# Designing a nanobody against a bacterial cysteine methyltransferase

The target is a bacterial cysteine methyltransferase: MEESFFERAWDVVRQIPEGRVASYGQVARLMGAPRCARQVGFAMHASPGVAGGVPCHRVVFADGSLAPGFAFGGPGEQRRMLESEGVRFLPDGRVDMDACAWELGLVE

The starting nanobody, numbered sequentially along its chain: QLQLVESGGGLVQAGGSLRLSCTASGSSDEMGWFRQGPGKEREFVAYINVIGGSTYYADSVKGRFTISRDNAKNTLYLQMNSLKSEDTAVYYCAAPSATSPGFFVWGKGTRVTVSS

Modelled complex:
């Protein structure tokens, strides 16, 4: 049975450990669909969220900035959720990607 | 810059139907509908990839709503059937930013009110 793209994206996101984050592009690459970061963005907005077992708040932009607007209740809510999990932020409000980026699928 | 304009909202009785339209100033390979009900956060409704025609729906609307696109008119549609009071919301058309995968371009919204 084939899973939808959204379901495959959510499966990758479920693997992101508490205290770590992944970029949209990293999720796409781990799915085997490296050119599909925009579709990953839609999948995150379509997600059942933490209540449905998908920690989409752990997906951030590659530079560590957070999703704008209403996603996850907005960047303030996303930050609060990540901080409660031990994610460290830089003074400018971006995630400290050197400390907190999920290492699986990164080129080191 | 891509601009999106929604239309077709209105007052409809429960069980009724409505079709929303979203006219885009340019093309996007992916588009979707979101909605924001009173006192709620904006939530996903439906998605279409115009190249492959694949679609995805929120569970709350599956089987009742249909997303489609007229590529010649750069117009996205949402056919809403068997409407419920829970469908009352401002409906927004969305497309992903060309440069930032998690950032969306939004329309101004069109209001749908479903009366019992």
């Amino acid at each position: 049975m084939e899973e939808s793209f959204f379901e495959r994206a959510w499966d990758v996101v479920r693997q992101i450990p508490e205290g770590r984050v992944a970029s949209y592009g990293q999720v796409a690459r781990l799915m085997g669909a490296p050119r599909c970061a925009r579709q990953v963005g839609f999948a995150m907005h379509a997600s059942p969220g933490v209540a449905g077992g998908v920690p989409c708040h752990r997906v951030v932009f590659a530079d560590g900035s957070l999703a704008p607007g209403f996603a996850f209740g907005g960047p303030g809510e996303q930050r609060r959720m990540l901080e409660s999990e031990g994610v460290r932020f830089l003074p400018d409000g971006r995630v400290d990607m050197d400390a907190c980026a999920w290492e699986l699928g990164l080129v080191e | 810059q891509l601009q999106l304009v929604e239309s077709g909202g209105g007052l409809v009785q429960a069980g009724g139907s409505l079709r929303l339209s979203c006219t885009a100033s340019g093309s996007s390979d992916e588009m979707g509908w979101f909605r924001q009900g009173p006192g709620k956060e904006r939530e996903f409704v439906a998605y279409i990839n115009v190249i492959g025609g694949s679609t995805y729906y929120a569970d709350s609307v599956k089987g009742r709503f249909t997303i489609s696109r007229d590529n010649a008119k750069n117009t996205l549609y949402l056919q809403m059937n068997s409407l419920k009071s829970e469908d009352t919301a401002v409906y927004y058309c969305a497309a992903p930013s060309a440069t930032s995968p998690g950032f969306f371009v939004w329309g101004k919204g069109t209001r749908v009110t479903v009366s019992s």

Every structure and outcome here is computed, not measured, with each effect judged by comparing predicted interfaces.

## Step 1: Asn49Thr and Tyr56Phe

The Asn49Thr, Tyr56Phe variant looks like a far worse predicted binder than the starting design, our first baseline. Binder Asn49, in the CDR2 loop, only grazes target Gln39, while binder Tyr56, just past that loop, rests against target Ser4, Phe6 and Trp10. The variant cannot be placed reliably, so the cause is unclear. Neither replacement is kept.

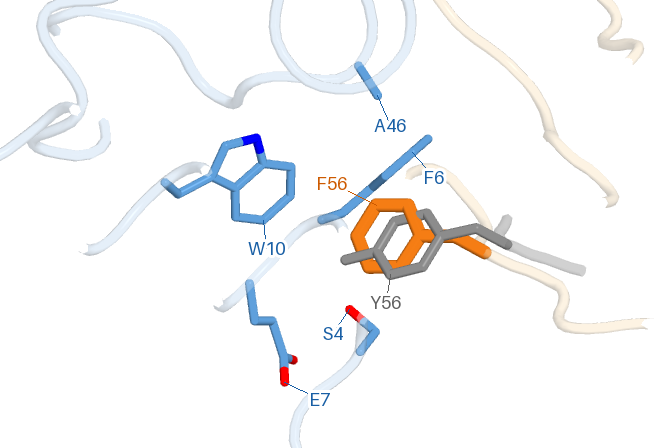
Tyr56Phe, with the old side chain gray, the new one orange, and target residues including Ser4, Phe6 and Trp10 blue. Here and below, any dashes link polar atoms that lie close in one sampled model; the text counts only contacts that most of the models share.

## Step 2: Glu30Asn

The Glu30Asn variant shows much poorer predicted binding and is dropped. Binder Glu30, in CDR1, lies against target Gln39 and Phe42; with asparagine, no dependable complex emerges. Asparagine is uncharged and shorter, and may offer too little nonpolar surface to the target's aromatic ring.

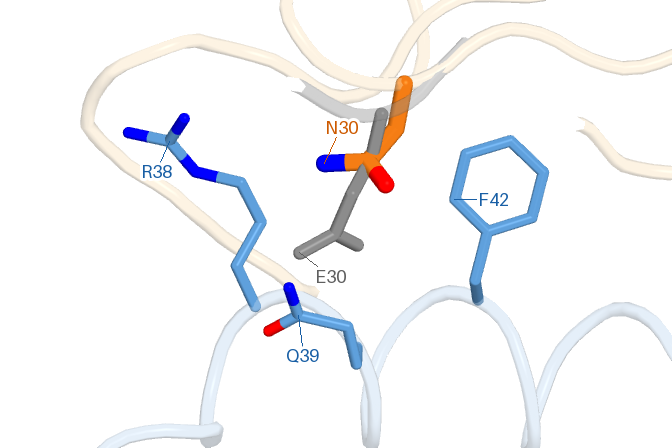
Glu30Asn beside target Arg38, Gln39 and Phe42.

## Step 3: Glu30Asp, Tyr47Phe and Ala98Tyr

Relative to the baseline, Glu30Asp, Tyr47Phe and Ala98Tyr make the predicted interaction far weaker. They shorten binder position 30, remove a hydroxyl from a framework ring touching target Phe6 and Phe42, and enlarge a CDR3 residue whose backbone hydrogen-bonds to target Arg38. The variant's placement is uncertain, and any of these could be responsible. All are discarded.

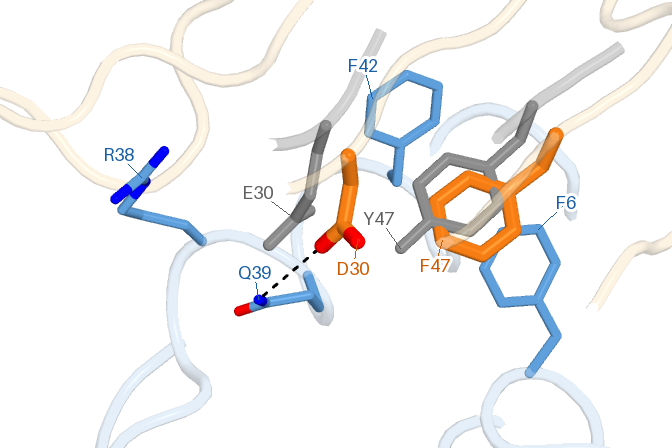
Glu30Asp and Tyr47Phe with target Phe6, Arg38, Gln39 and Phe42.

## Step 4: Ser100Arg and Phe104Tyr

With Ser100Arg and Phe104Tyr, the nanobody looks like a far worse predicted binder. In its CDR3, Ser100 brushes target Phe61, and Phe104 covers target Gly41, Phe42 and His45. A bulky cation or a hydroxyl in that packed patch may fit badly, but there is no trustworthy structure to check. The baseline stands.

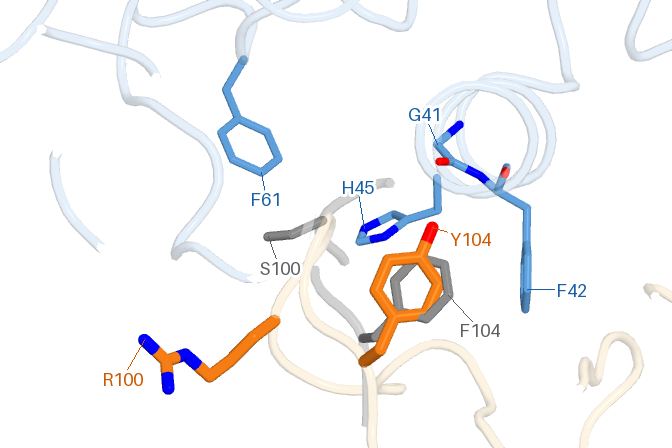
Phe104Tyr and Ser100Arg with target Gly41, Phe42, His45 and Phe61.

## Step 5: Tyr56Val and Pro101Leu

The Tyr56Val, Pro101Leu variant shows much poorer modelled binding. Valine removes the binder's ring beside target Phe6 and Trp10, while leucine replaces a rigid CDR3 proline nestled against target Tyr24, Ala37 and Arg38. The variant finds no convincing position, leaving the two effects unresolved, and neither replacement is retained.

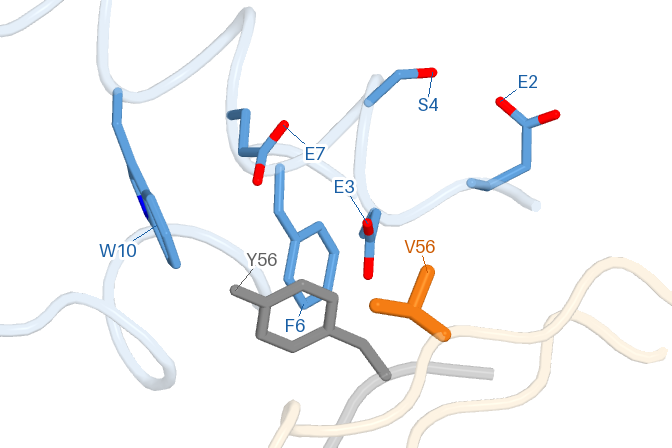
Tyr56Val near target Ser4, Phe6, Glu7 and Trp10.

## Step 6: Pro96Met and Phe104Leu

Relative to the baseline, Pro96Met and Phe104Leu make the computed interaction neither stronger nor weaker. In the binder's CDR3, Met96 keeps proline's contacts with target Arg38 and Phe42, and Leu104 holds target Phe42 and His45 but releases Gly41. Hydrogen bonds appear from binder Tyr56 to target Glu7 and from the binder's Gly102 backbone to target His45, while binder Phe34 leaves target Phe70. Gains and losses may cancel, and the baseline stays.

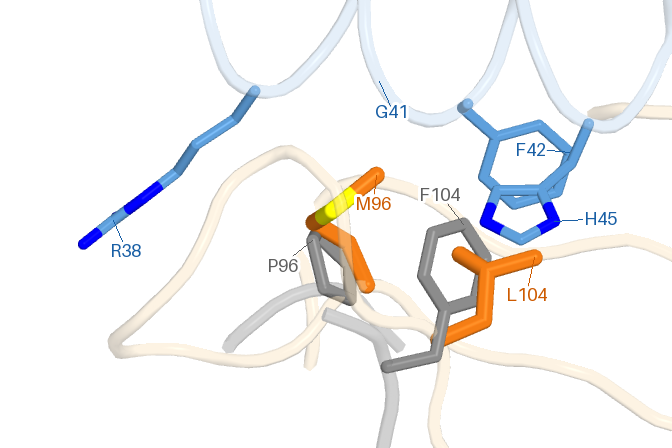
Phe104Leu and Pro96Met against target Arg38, Gly41, Phe42 and His45.

## Step 7: Gly102Ala and Phe104Leu

The Gly102Ala, Phe104Leu variant looks like neither a better nor a worse predicted binder. Binder Ala102, in CDR3, settles against target Tyr24 and Phe61, which glycine only skims, and its backbone hydrogen-bonds to target His45. However, binder Leu104 again releases target Gly41, and binder Phe34 and Arg42 lose target Phe70, perhaps offsetting the added packing. The pair is not adopted.

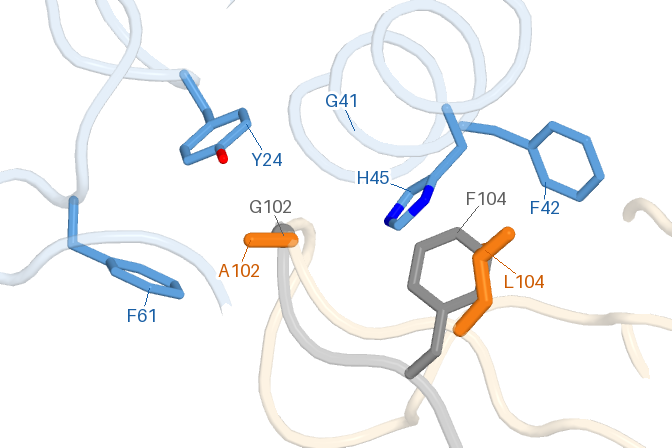
Gly102Ala and Phe104Leu with target Tyr24, Phe42, His45 and Phe61.

## Step 8: Ser54Ile and Ser97Ala

The Ser54Ile, Ser97Ala variant shows essentially unchanged predicted binding. Before and after, binder position 54 in CDR2 has no consistent partner, and position 97 in CDR3 hardly reaches target Arg38. Nonpolar groups probably gain little where there is so little to touch. Binder Phe34 loses target Phe70 without evident cost, and the baseline remains.

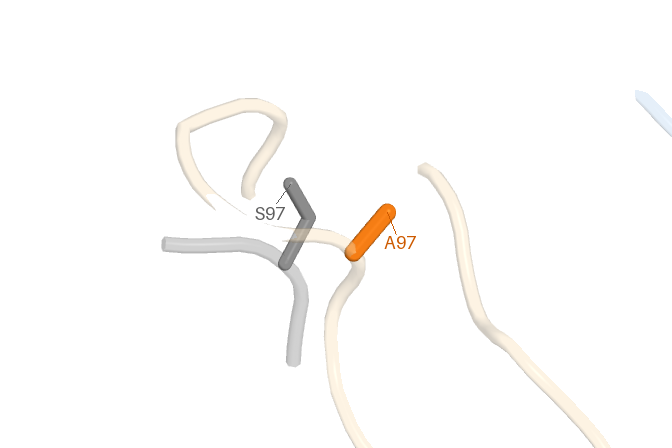
Ser97Ala, with no target residue close enough to draw.

## Step 9: Pro96Asp and Thr99Ser

Relative to the baseline, Pro96Asp and Thr99Ser make the predicted interaction stronger. Binder Asp96 gives up target Phe42 but stays against target Arg38, now forming a salt bridge with it. Further along the binder's CDR3, Ser99 grazes that arginine, where threonine has no steady contact, and Ser100 settles on target Phe61; binder Phe34 loses target Phe70. Charge pairing is a plausible explanation, although neither replacement is tested alone. Both enter the baseline.

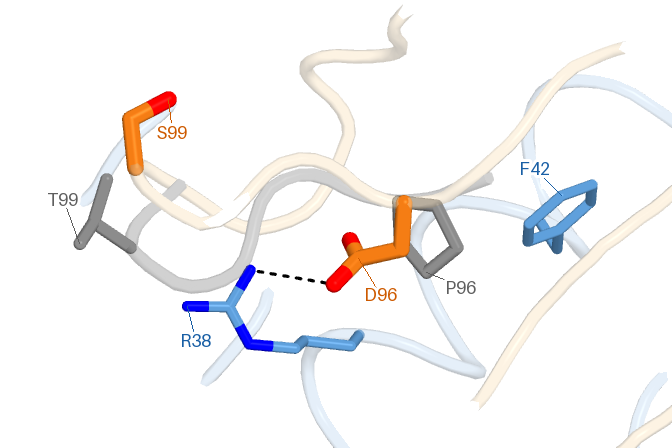
Pro96Asp and Thr99Ser beside target Arg38 and Phe42.

## Step 10: Phe104Leu

The Phe104Leu variant looks like a better predicted binder and becomes the baseline. Leucine keeps the nonpolar contact with target Phe42 and His45 while giving up Gly41. Hydrogen bonds form between binder Tyr56 and target Glu7, and between the binder's Ser99 backbone and target Arg38. The smaller side chain may let its neighbours settle. Since steps 6 and 7 include it without gain, the benefit seems to depend on the surrounding residues.

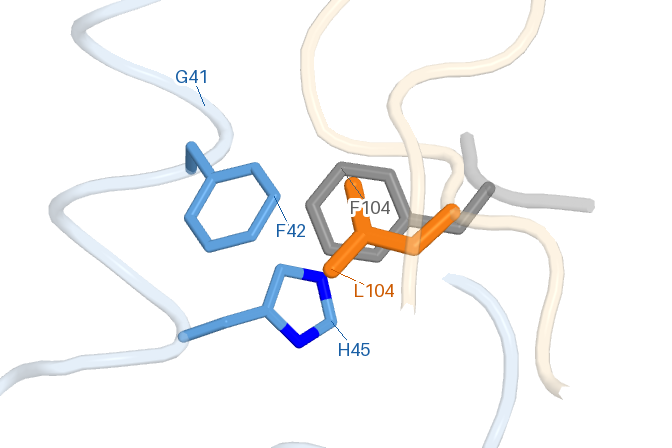
Phe104Leu against target Gly41, Phe42 and His45.

## Step 11: Gly32Asn and Asp96Glu

The Gly32Asn, Asp96Glu variant shows far poorer predicted binding and is set aside. Binder Gly32, just after CDR1, lies at the edge of target Phe42, where a side chain might crowd the interface. Glutamate preserves the charge facing target Arg38, but its extra length could misalign the salt bridge. Without a reliable complex, both ideas remain conjecture.

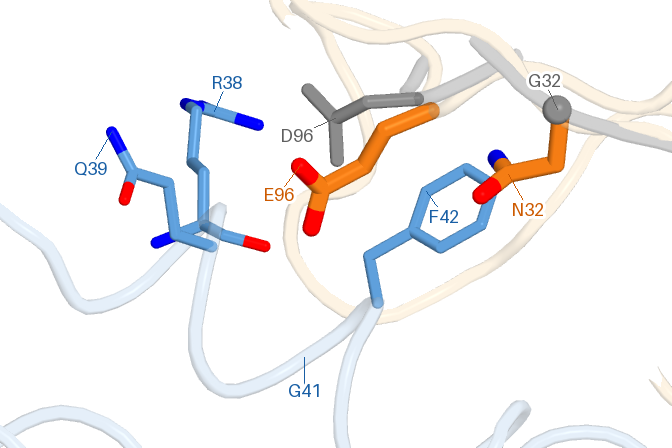
Asp96Glu and Gly32Asn, laid onto the earlier design's pose, near target Arg38, Gln39 and Phe42.

## Step 12: Gly102Arg

Relative to the baseline, Gly102Arg makes the modelled interaction weaker. Arginine keeps the backbone hydrogen bond to target His45 and spreads over target Tyr24, Phe61, Ala67 and Pro68. Yet target Arg38 loses its packing with binder Asp96 and its hydrogen bond to binder Ser99, and binder Ser100 leaves target Phe61. The large, positive side chain appears to gain contacts at the expense of the rest of CDR3. Glycine stays.

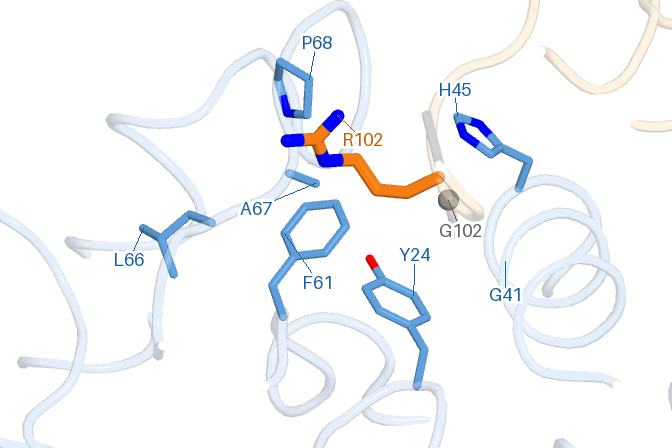
Gly102Arg among target Tyr24, His45, Phe61, Ala67 and Pro68.

## Step 13: Gly32Leu, Asn49Tyr and Ala94Val

With Gly32Leu, Asn49Tyr and Ala94Val, the nanobody looks like a far worse predicted binder. Binder Gly32 and Ala94, the latter at the base of CDR3, lightly touch target Phe42, as binder Asn49 does target Gln39. Every replacement adds bulk, so crowding is possible, though no credible arrangement emerges to confirm it. None is kept.

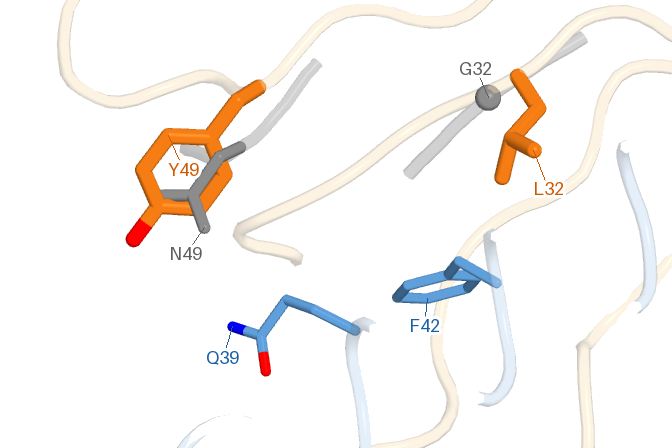
Gly32Leu and Asn49Tyr near target Gln39 and Phe42.

## Step 14: Glu30Leu and Ala98Leu

The Glu30Leu, Ala98Leu variant shows better predicted binding, and both replacements carry forward. Binder Leu30 retains target Gln39 and Phe42 and adds packing against Arg38. Binder Leu98 keeps alanine's backbone hydrogen bond to that arginine. Together with step 2, this suggests that position 30 benefits from nonpolar surface and needs no charge, although Leu98 may share the credit.

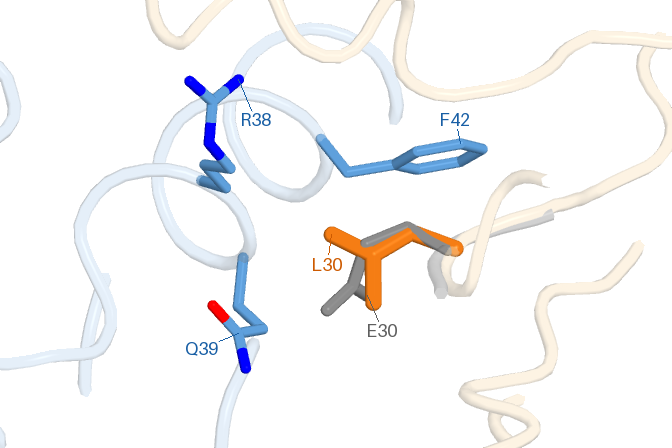
Glu30Leu beside target Arg38, Gln39 and Phe42.

## Step 15: Tyr56Glu, Pro101Ile and Gly102Ala

Relative to the baseline, Tyr56Glu, Pro101Ile and Gly102Ala make the predicted interaction stronger, and all are adopted. Binder Glu56 gives up tyrosine's contacts with target Glu7 and Trp10, but hydrogen-bonds to target Ser4 and the backbone of Phe5 and Phe6, still resting on Phe6. A target helix begins here, and the free amide groups of a first helical turn generally suit a carboxylate.

Binder Ile101 preserves proline's contacts with target Tyr24, Ala37 and Arg38. Binder Ala102 adds packing against target Tyr24 and Gly41 and keeps the backbone bond to His45. Elsewhere, binder Phe34 gains target Ala46, binder Ser100 loses target Phe61, and binder Asp59 approaches the like charge of target Glu7. The net gain cannot be assigned to one replacement.

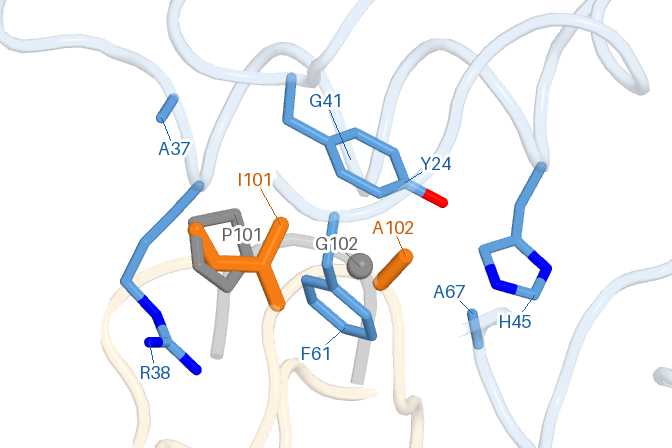
Pro101Ile and Gly102Ala with target Tyr24, Ala37, Arg38, Gly41 and His45.

## Step 16: Glu56Tyr and Leu104Phe

The Glu56Tyr, Leu104Phe variant looks like a far worse predicted binder than the baseline. Restoring these starting residues removes the carboxylate at the target's helix tip and returns a larger ring beside target Phe42 and His45. The variant cannot be positioned with confidence, which suggests that residues tolerated earlier need not suit a remodelled interface. Both are rejected.

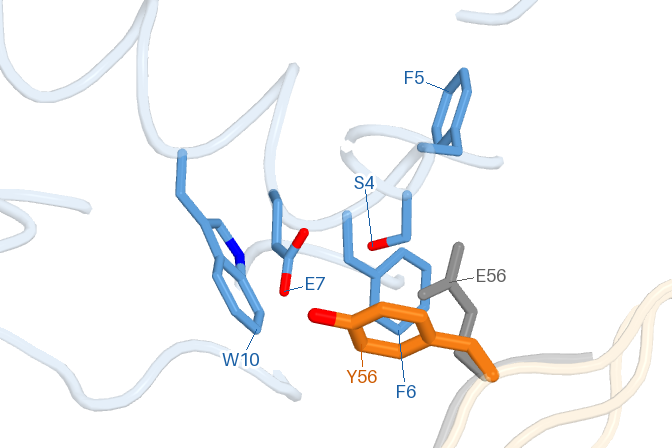
Glu56Tyr, laid onto the earlier design's pose, near target Ser4, Phe5 and Phe6.

## Step 17: Ser100Asn

The Ser100Asn variant shows about the same predicted binding. Serine and asparagine are both small and polar, and at this CDR3 position each merely skirts target Arg38 and Phe61, so little seems to be at stake. The baseline keeps serine.

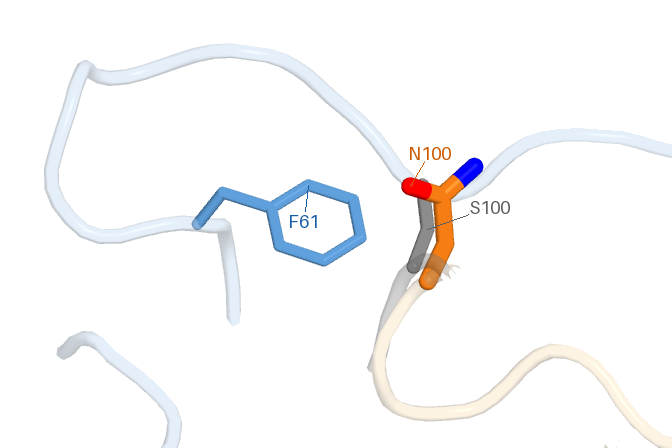
Ser100Asn near target Phe61.

## The resulting design and what the target favors

The best design is the one from step 15, predicted to bind far better than the start. It carries Glu30Leu, Tyr56Glu, Pro96Asp, Ala98Leu, Thr99Ser, Pro101Ile, Gly102Ala and Phe104Leu.

Its sequence is: QLQLVESGGGLVQAGGSLRLSCTASGSSDLMGWFRQGPGKEREFVAYINVIGGSTEYADSVKGRFTISRDNAKNTLYLQMNSLKSEDTAVYYCAADSLSSIAFLVWGKGTRVTVSS

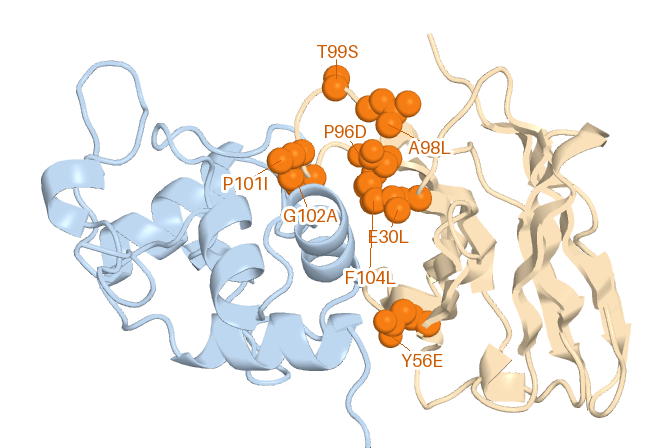
The final complex, with the target pale blue, the binder pale orange and the side chains that differ from the start as orange spheres.

The predictions favor a nonpolar surface along the target helix running from Ala37 to Ala46. In the confidently modelled final complex, binder Leu30, Ile101, Ala102 and Leu104 provide aliphatic packing there. The binder's framework aromatics Phe34, Phe44 and Tyr47 together cover target Phe6, Phe42, His45 and Ala46.

They also favor well-placed acids: binder Asp96 pairs with target Arg38, and binder Glu56 caps the target helix at Phe5 and Phe6. Backbone hydrogen bonds from binder positions 99 and 102 engage target Arg38 and His45. Of the retained replacements, only Phe104Leu is tested alone; the others are supported as combinations.

On the binder, the predictions argue against asparagine at 30 and arginine at 102. Less certainly, because the replacements come in groups, they disfavor added bulk around 32, 49 and 94, tyrosine at 104, and a joint return to aromatic rings at 56 and 104.